# Mutating an antibody Fv against an AbrB family transcriptional regulator

Target, an AbrB family transcriptional regulator from Lactobacillaceae: MKKVEFNEIDTNKFDVYVDEDRYGTLEFDKEQNCWVLWPDSIDDGISYFDDLQETKETITDELND

Starting Fv, numbered sequentially along each chain: VH: EVKLDETGGGLVQPGRPMKLSCVASGFILRRHHFNWVRQSPEKGLEWVAQIGNKYMNYETYYSDSVKGRFTISRDDSKSSVYLQMNNLRVEDMGIYYCTGGAFVFGYWGQGTSVTVSS VL: DVVMTQTPLSLPVSLGDQASISCRSSQSLVDSSGYTYLRWYLQKPGQSPKVLIYKVSNRASGVPDRFSGSGSGTDFTLKISRVEAEDLGVYFCSQSSHGLPTFGGGTKLEIK

Predicted starting complex, target first:
């Protein structure tokens, strides 16, 4: 079970860690009205929900799949 | 390489329908929101419609100028986005671009031309 | 709707010159998150727009560092430190901080 942590670094912006390793950032995009995960490993983002908690849970589930 | 390819444009008489298609490659379509933006000499660049991704339950939004006449849709299994345009008007003519990506308006297709003339 | 006004409409330059393009919004683009969703695009002749700058000052992937964006509130500037032939075309700004997304009317960068 991977430990996924979301550390707030600014309004609507989090650093994301997986097992204490930096994974990327999670930022709210008002243009799309949703949270966008930006993994450090790819040159693209993943759009999720407008709800922060649902987004965190879904990211955690996907990273443990 | 990310690529968006629009098709379906052409000449149409006022009041008639037309359907535009956009095929996405180089990324997974369900990850992105998509927009149609049109360009004309008179009005420049205008946002037309948006469709959300799976996580946003494919919600749609329209500019006031097209609301009730245009329908944006998508089929993630075909990596495609569509714009059904009904009751076309002369003011709808222009080049229609499909846009998507990690930012709104991040990637643009080459555009497809829509001419509305009697 | 937020009106985006670009100046100049046409900017003739010699290669190697510095170029500066202005974009002004009819209302402040600062939102409650502290971000300003202002973008710059280049449309080369016969091509579609391509993003250069997002959130005022961040270069998109692959954009040379001779491009820089700045500004706040209602006044925004795109600068090109040394114009190259590949930089010629029409530059647009856009906002999506308030209401419907809206675009500036464009600035044509062309050789003298």
């Amino acid at each position: 079970m991977k430990k996924v942590e979301f550390n707030e670094i600014d309004t609507n912006k989090f650093d994301v860690y997986v097992d204490e390793d930096r994974y990327g950032t999670l930022e709210f995009d008002k243009e799309q009205n949703c949270w966008v995960l930006w993994p450090d490993s790819i040159d693209d983002g993943i759009s999720y929900f407008d709800d922060l908690q649902e987004t965190k849970e879904t990211i955690t589930d996907e990273l443990n799949d | 390489e990310v690529k968006l390819d629009e098709t379906g444009g052409g000449l149409v008489q006022p009041g008639r329908p037309m359907k535009l298609s956009c095929v996405a490659s180089g990324f997974i379509l369900r990850r992105h929101h998509f927009n149609w933006v049109r360009q004309s000499p008179e009005k420049g660049l205008e946002w037309v419609a948006q469709i959300g991704n799976k996580y946003m339950n494919y919600e749609t939004y329209y500019s006031d100028s097209v609301k009730g006449r245009f329908t944006i849709s998508r089929d993630d299994s075909k990596s495609s986005v569509y714009l059904q345009m009904n009751n076309l008007r002369v003011e709808d003519m222009g080049i229609y671009y499909c846009t998507g990506g990690a930012f709104v308006f991040g990637y643009w297709g080459q555009g497809t031309s829509v001419t509305v003339s009697s | 709707d937020v009106v985006m006004t670009q100046t100049p409409l046409s900017l003739p330059v010699s290669l190697g010159d510095q170029a500066s393009i202005s974009c002004r919004s009819s209302q402040s683009l600062v939102d409650s998150s502290g971000y300003t969703y202002l973008r710059w695009y280049l449309q080369k002749p016969g091509q579609s727009p391509k993003v250069l700058i997002y959130k005022v000052s961040n270069r998109a992937s692959g954009v040379p560092d001779r491009f820089s964006g700045s500004g706040s509130g209602t006044d925004f500037t795109l600068k090109i430190s040394r114009v190259e032939a590949e930089d010629l075309g029409v530059y647009f700004c856009s906002q999506s901080s308030h209401g419907l997304p809206t675009f500036g009317g464009g600035t044509k960068l062309e050789i003298k």

Every structure and binding outcome here comes from computational prediction, and none was measured.

1. VH Y55->E gave a lower predicted affinity than the starting design and was dropped. This CDR-H2 tyrosine had rested against target Y48, F49 and T58 and hydrogen-bonded to E62. The variant had no reliable pose, plausibly because glutamate removed the ring and brought a negative charge near target E62.

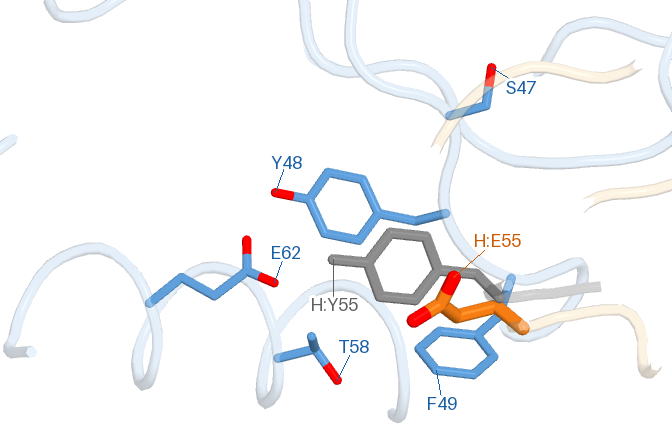
VH Y55->E overlaid on the earlier pose, with the old side chain gray, the new one orange, and target Y48, F49, T58 and E62 blue. In every panel, a dashed line is a polar contact in that particular model; a bond that most other predictions lack is treated as absent in the text.

2. With VH H33->Y/Y55->K, computed binding went down, so the starting design stayed. VH H33 had touched and hydrogen-bonded to target Q32. Lysine could in principle pair with target E62, but it offers no ring to Y48 and F49. The complex was too uncertain to show which mutation mattered.

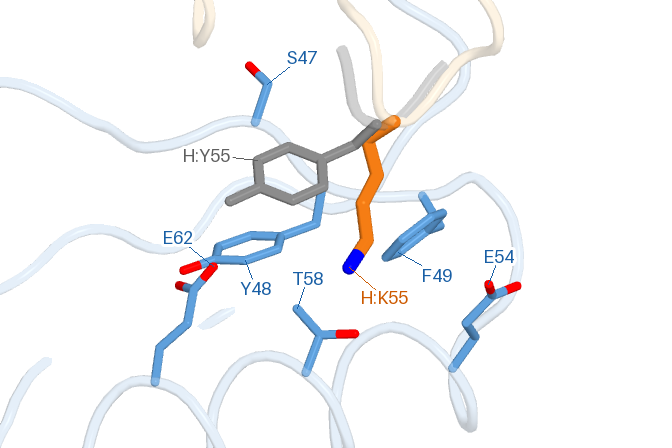
VH Y55->K overlaid on the earlier pose, near target Y48, F49 and E62.

3. VH R31->L/F103->Y improved the modelled interface, and both mutations were carried forward. Leucine lay against target I46 as arginine had, and is probably a more natural partner for that aliphatic side chain. Tyrosine kept phenylalanine's contact with target W38. This trial alone could not divide the credit.

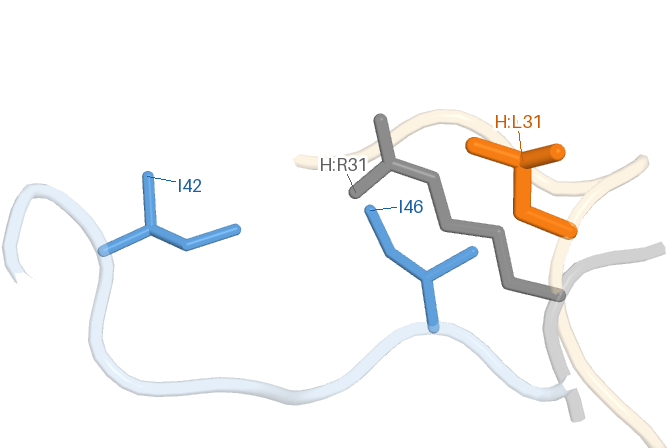
VH R31->L beside target I42 and I46.

4. VL Y35->K/Y37->F was expected to reduce affinity and was not kept. Both CDR-L1 tyrosines had leaned on target K30, and VL Y37 had also contacted target E31 and hydrogen-bonded to the backbone of both residues. No dependable pose emerged. Losing that hydroxyl, or placing one lysine beside another, could have been responsible.

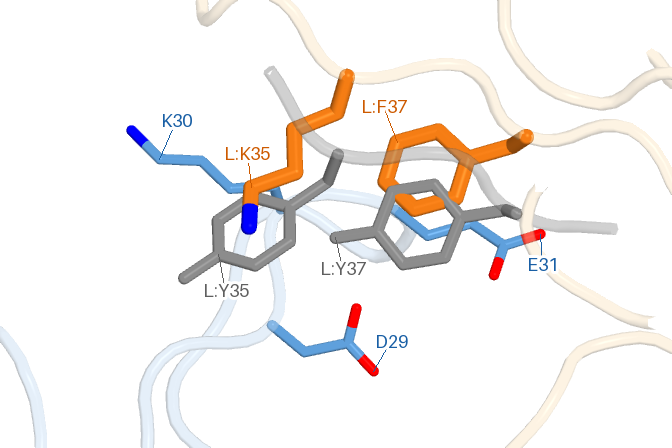
VL Y35->K/Y37->F with target D29, K30 and E31.

5. After VH L31->V, predicted affinity was higher, making this the best design so far. Valine preserved the contact with target I46, and its backbone formed a hydrogen bond with the backbone of target S47. The shorter side chain may have let the two main chains approach more closely.

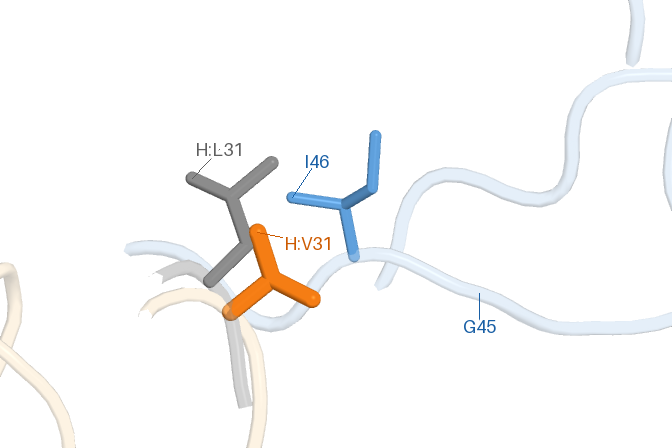
VH L31->V next to target G45 and I46.

6. VH A102->N made the modelled interface deteriorate sharply and was discarded. Alanine had nestled against target W38 and G45, with its backbone hydrogen-bonded to Q32 and D44. Asparagine kept the links to target D44 and G45 and added a hydrogen bond to the G45 backbone, but lost W38 and Q32. The pose shifted: VH H32 lost its bonds to target D44 and G45, and VH V104 left target E31. A new salt bridge from VH R30 to target E62 did not compensate. The site probably lacked room for the larger, polar side chain.

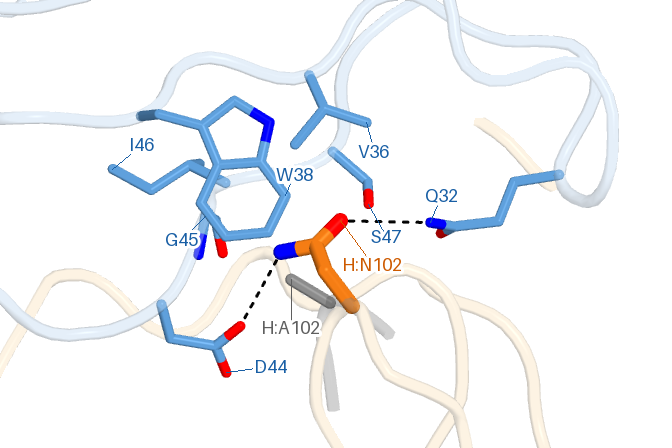
VH A102->N among target Q32, W38, D44 and G45.

7. The reversion VH Y103->F lowered predicted affinity, so tyrosine stayed. Either ring contacted target W38, but with phenylalanine the VH A102 backbone lost its bond to target D44, and VL S33 lost touch with target K30. The hydroxyl had no evident partner, so its advantage may have been indirect, through how the loop sat.

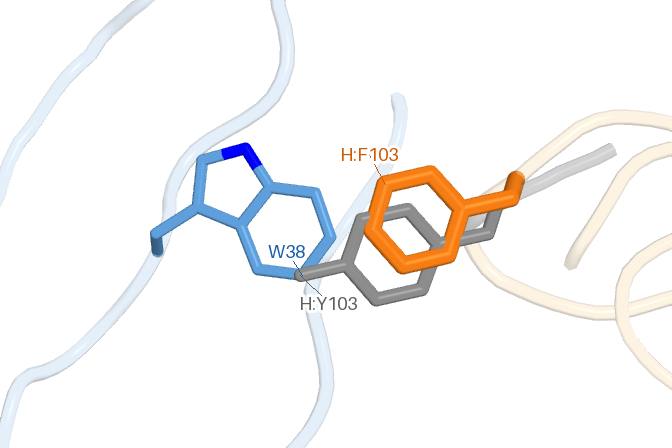
VH Y103->F beside target W38.

8. With VH Y103->F/V104->G, computed binding went down steeply, and the pair was rejected. VH V104 had lain against target E31 and Q32, and the variant could not be placed with confidence. Since the reversion alone had cost less, glycine probably added to the damage by removing that packing and loosening CDR-H3.

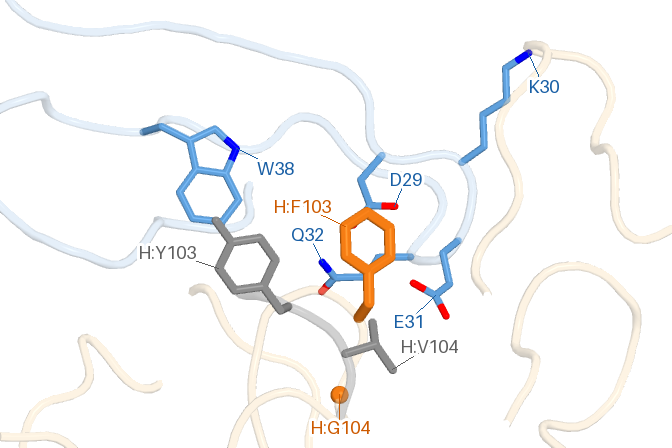
VH Y103->F/V104->G overlaid on the earlier pose, near target E31, Q32 and W38.

9. VH Y55->F/G101->P was expected to reduce affinity greatly and was set aside. Phenylalanine lacks the hydroxyl that had bonded to target E62, while proline would constrain the backbone where glycine had only grazed target D44. Without a trustworthy pose, either explanation remained possible.

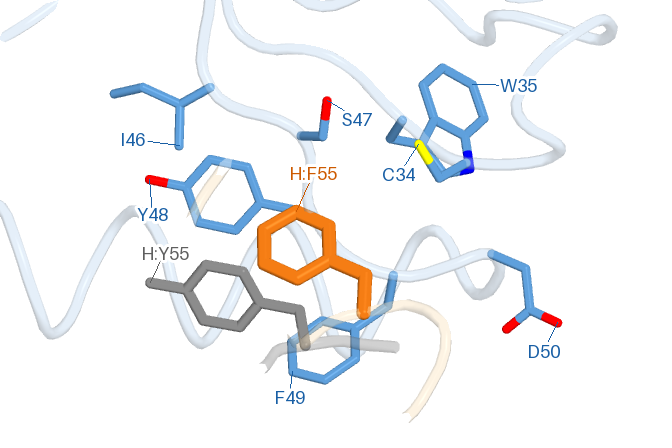
VH Y55->F overlaid on the earlier pose, near target S47, Y48 and F49.

10. For VH N53->D/Y55->W, predicted affinity was far lower, and neither mutation was kept. VH N53 had hydrogen-bonded to the backbone of target S47. Aspartate cannot donate a hydrogen bond as asparagine can, and tryptophan may have fitted poorly against target Y48, F49 and T58. No settled pose was available to check either idea.

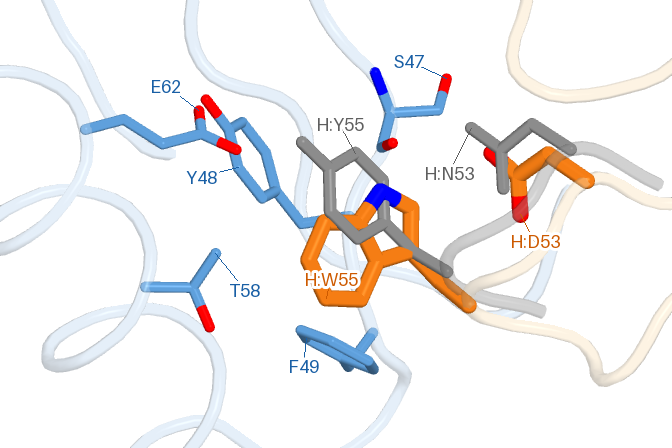
VH N53->D/Y55->W overlaid on the earlier pose, near target S47, Y48, F49 and E62.

11. VH Y55->R/Y103->I caused a large deterioration of the modelled interface and was dropped. It removed two rings at once, one from target Y48 and F49 and the other from target W38, and left the binding mode uncertain. Any attraction between arginine and target E62 was apparently insufficient.

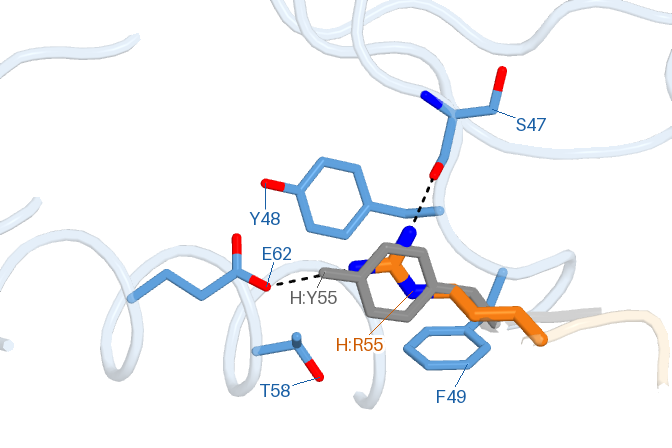
VH Y55->R with target Y48, F49, T58 and E62.

12. VH F27->M/G101->L sent computed binding far down, leaving the best design so far unchanged. Both original residues had merely brushed target D44, and the variant had no reliable pose, so the contacts did not explain the loss. Altered loop shape was one possibility.

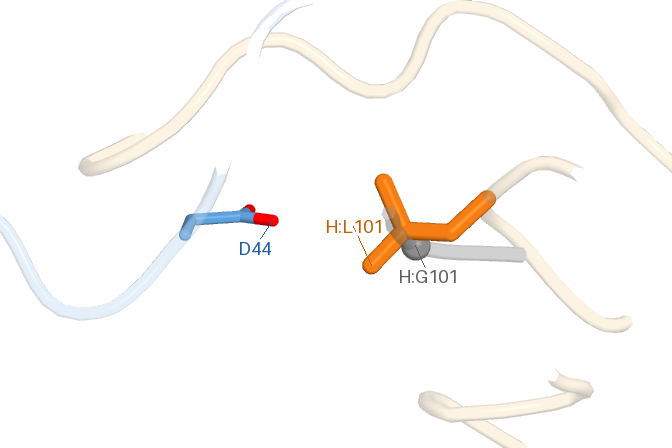
VH G101->L overlaid on the earlier pose, near target D44.

13. VL Y37->E gave a much lower predicted affinity and was rejected. Tyrosine had covered target K30 and E31 and hydrogen-bonded to the K30 backbone. Glutamate retained only the contact with target E31, putting two negative charges close together, a likely source of repulsion. The Fv shifted, and VH V104 lost target Q32, although VH R30 gained a salt bridge to target E62.

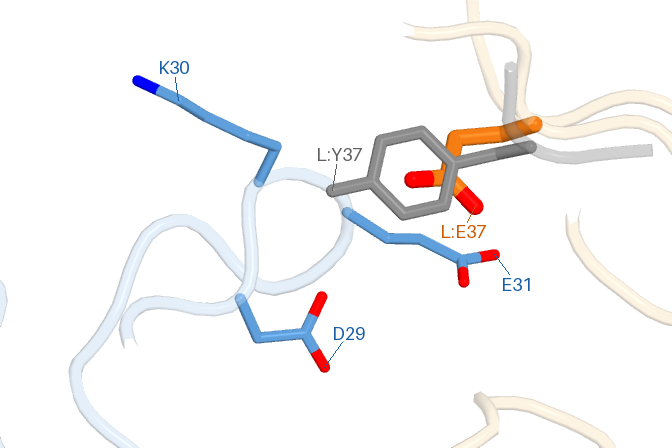
VL Y37->E beside target D29, K30 and E31.

14. With VH Y55->G/Y103->F, the modelled interface deteriorated severely, and the pair was not retained. No convincing pose was found. The loss exceeded that from the reversion alone, suggesting a real cost to stripping away the side chain that had spanned target Y48, F49, T58 and E62.

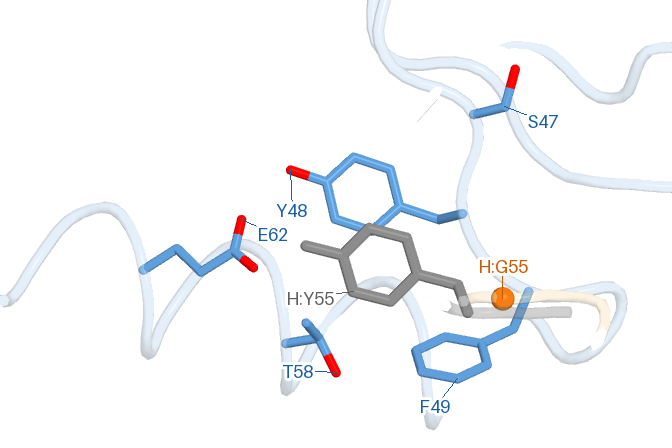
VH Y55->G overlaid on the earlier pose, near target Y48, F49, T58 and E62.

15. VH G52->R/Y103->E was expected to enhance affinity greatly, and this became the best design so far. Glycine had made no consistent target contact, whereas arginine reached the backbone of target Q32 and hydrogen-bonded to it. Glutamate only skimmed target W38, where tyrosine had packed, and VH M56 gained a contact with target D50. A long, positive side chain may suit this acidic target, but neither mutation was tried alone, so the gain belonged to the pair.

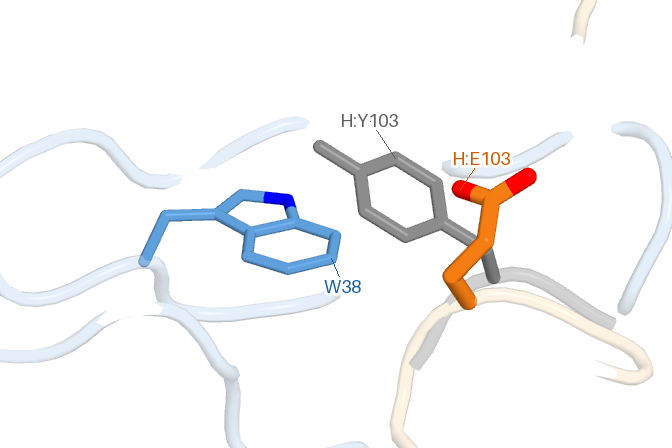
VH Y103->E beside target W38.

16. VL D31->E left computed binding about the same and was not adopted. By this stage the aspartate made only marginal contact with target K30, and the longer glutamate found no stable partner. The position seemed to contribute little in this design.

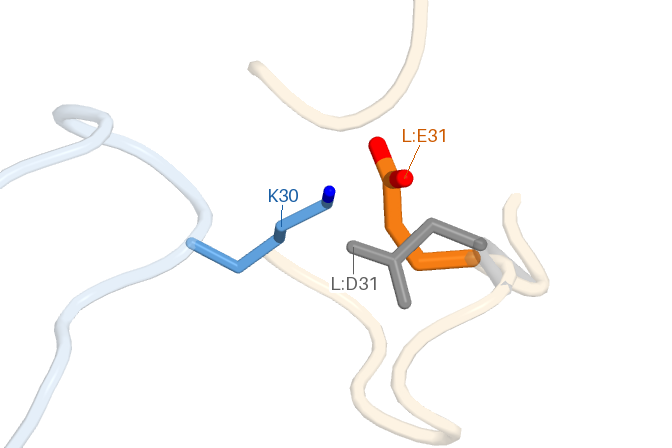
VL D31->E near target K30.

17. After VH I28->W/V31->S, predicted affinity was essentially unchanged, so the best design so far stood. Isoleucine had touched target I42 and I46, while tryptophan touched only I46. Serine kept valine's contact with target I46 and made the main-chain hydrogen bond to S47, which valine by then no longer showed. Small gains and losses may have cancelled.

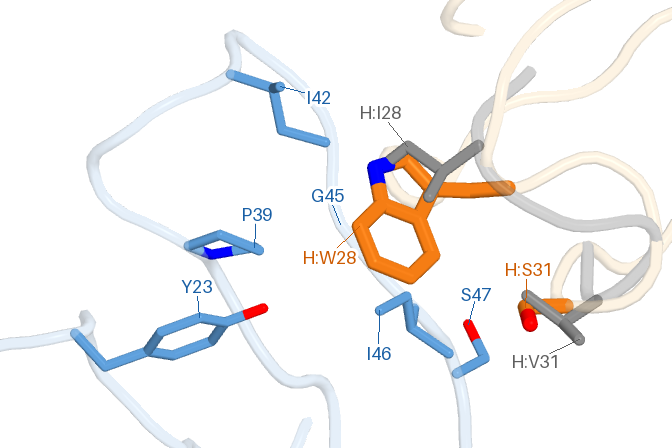
VH I28->W/V31->S with target I42, I46 and S47.

The best design overall came from trial 15. It carried VH R31->V/G52->R/F103->E relative to the start, with a confidently modelled interface and a far higher predicted affinity.

Final design: VH: EVKLDETGGGLVQPGRPMKLSCVASGFILRVHHFNWVRQSPEKGLEWVAQIRNKYMNYETYYSDSVKGRFTISRDDSKSSVYLQMNNLRVEDMGIYYCTGGAEVFGYWGQGTSVTVSS VL: DVVMTQTPLSLPVSLGDQASISCRSSQSLVDSSGYTYLRWYLQKPGQSPKVLIYKVSNRASGVPDRFSGSGSGTDFTLKISRVEAEDLGVYFCSQSSHGLPTFGGGTKLEIK

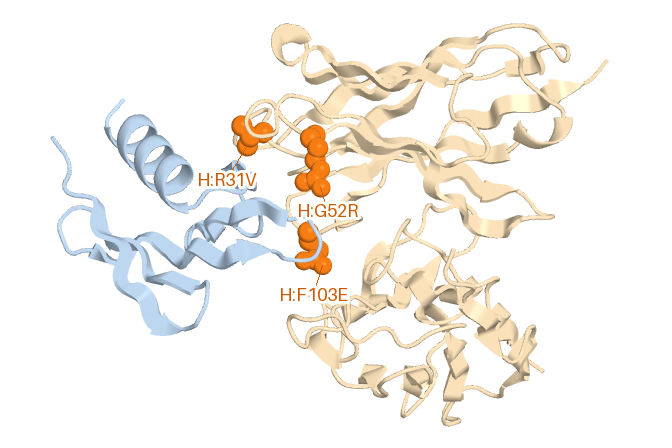
The whole final complex, with the target pale blue, the Fv pale orange and the side chains of VH R31->V/G52->R/F103->E as orange spheres.

For this target, the predictions favored tyrosine at VH 55, with its ring against target Y48, F49 and T58 and its hydroxyl toward E62. Every variant that replaced it fared worse, although only glutamate was tried alone. They also favored tyrosine at VL 37 over target K30 and E31, with VL R39 supplying a positive charge and VL S96 a hydrogen bond to that glutamate. In CDR-H3, a small alanine at VH 102 suited target W38 and G45, and valine at VH 104 covered target E31 and Q32.

Against target I46, compact valine at VH 31 was preferred to leucine. Polar side chains at VH H32, R52 and N53 engaged the target backbone at G45, Q32 and S47, respectively. Tyrosine did better than phenylalanine at VH 103, yet the most favored design had no ring there, combining VH E103 with VH R52, so those two are best carried together.

The predictions argued against an acid at VH 55 or VL 37, where each would face a target glutamate, and against asparagine at VH 102. On the weaker evidence of paired mutations, they also discouraged replacing VH G101 or trimming VH V104 to glycine.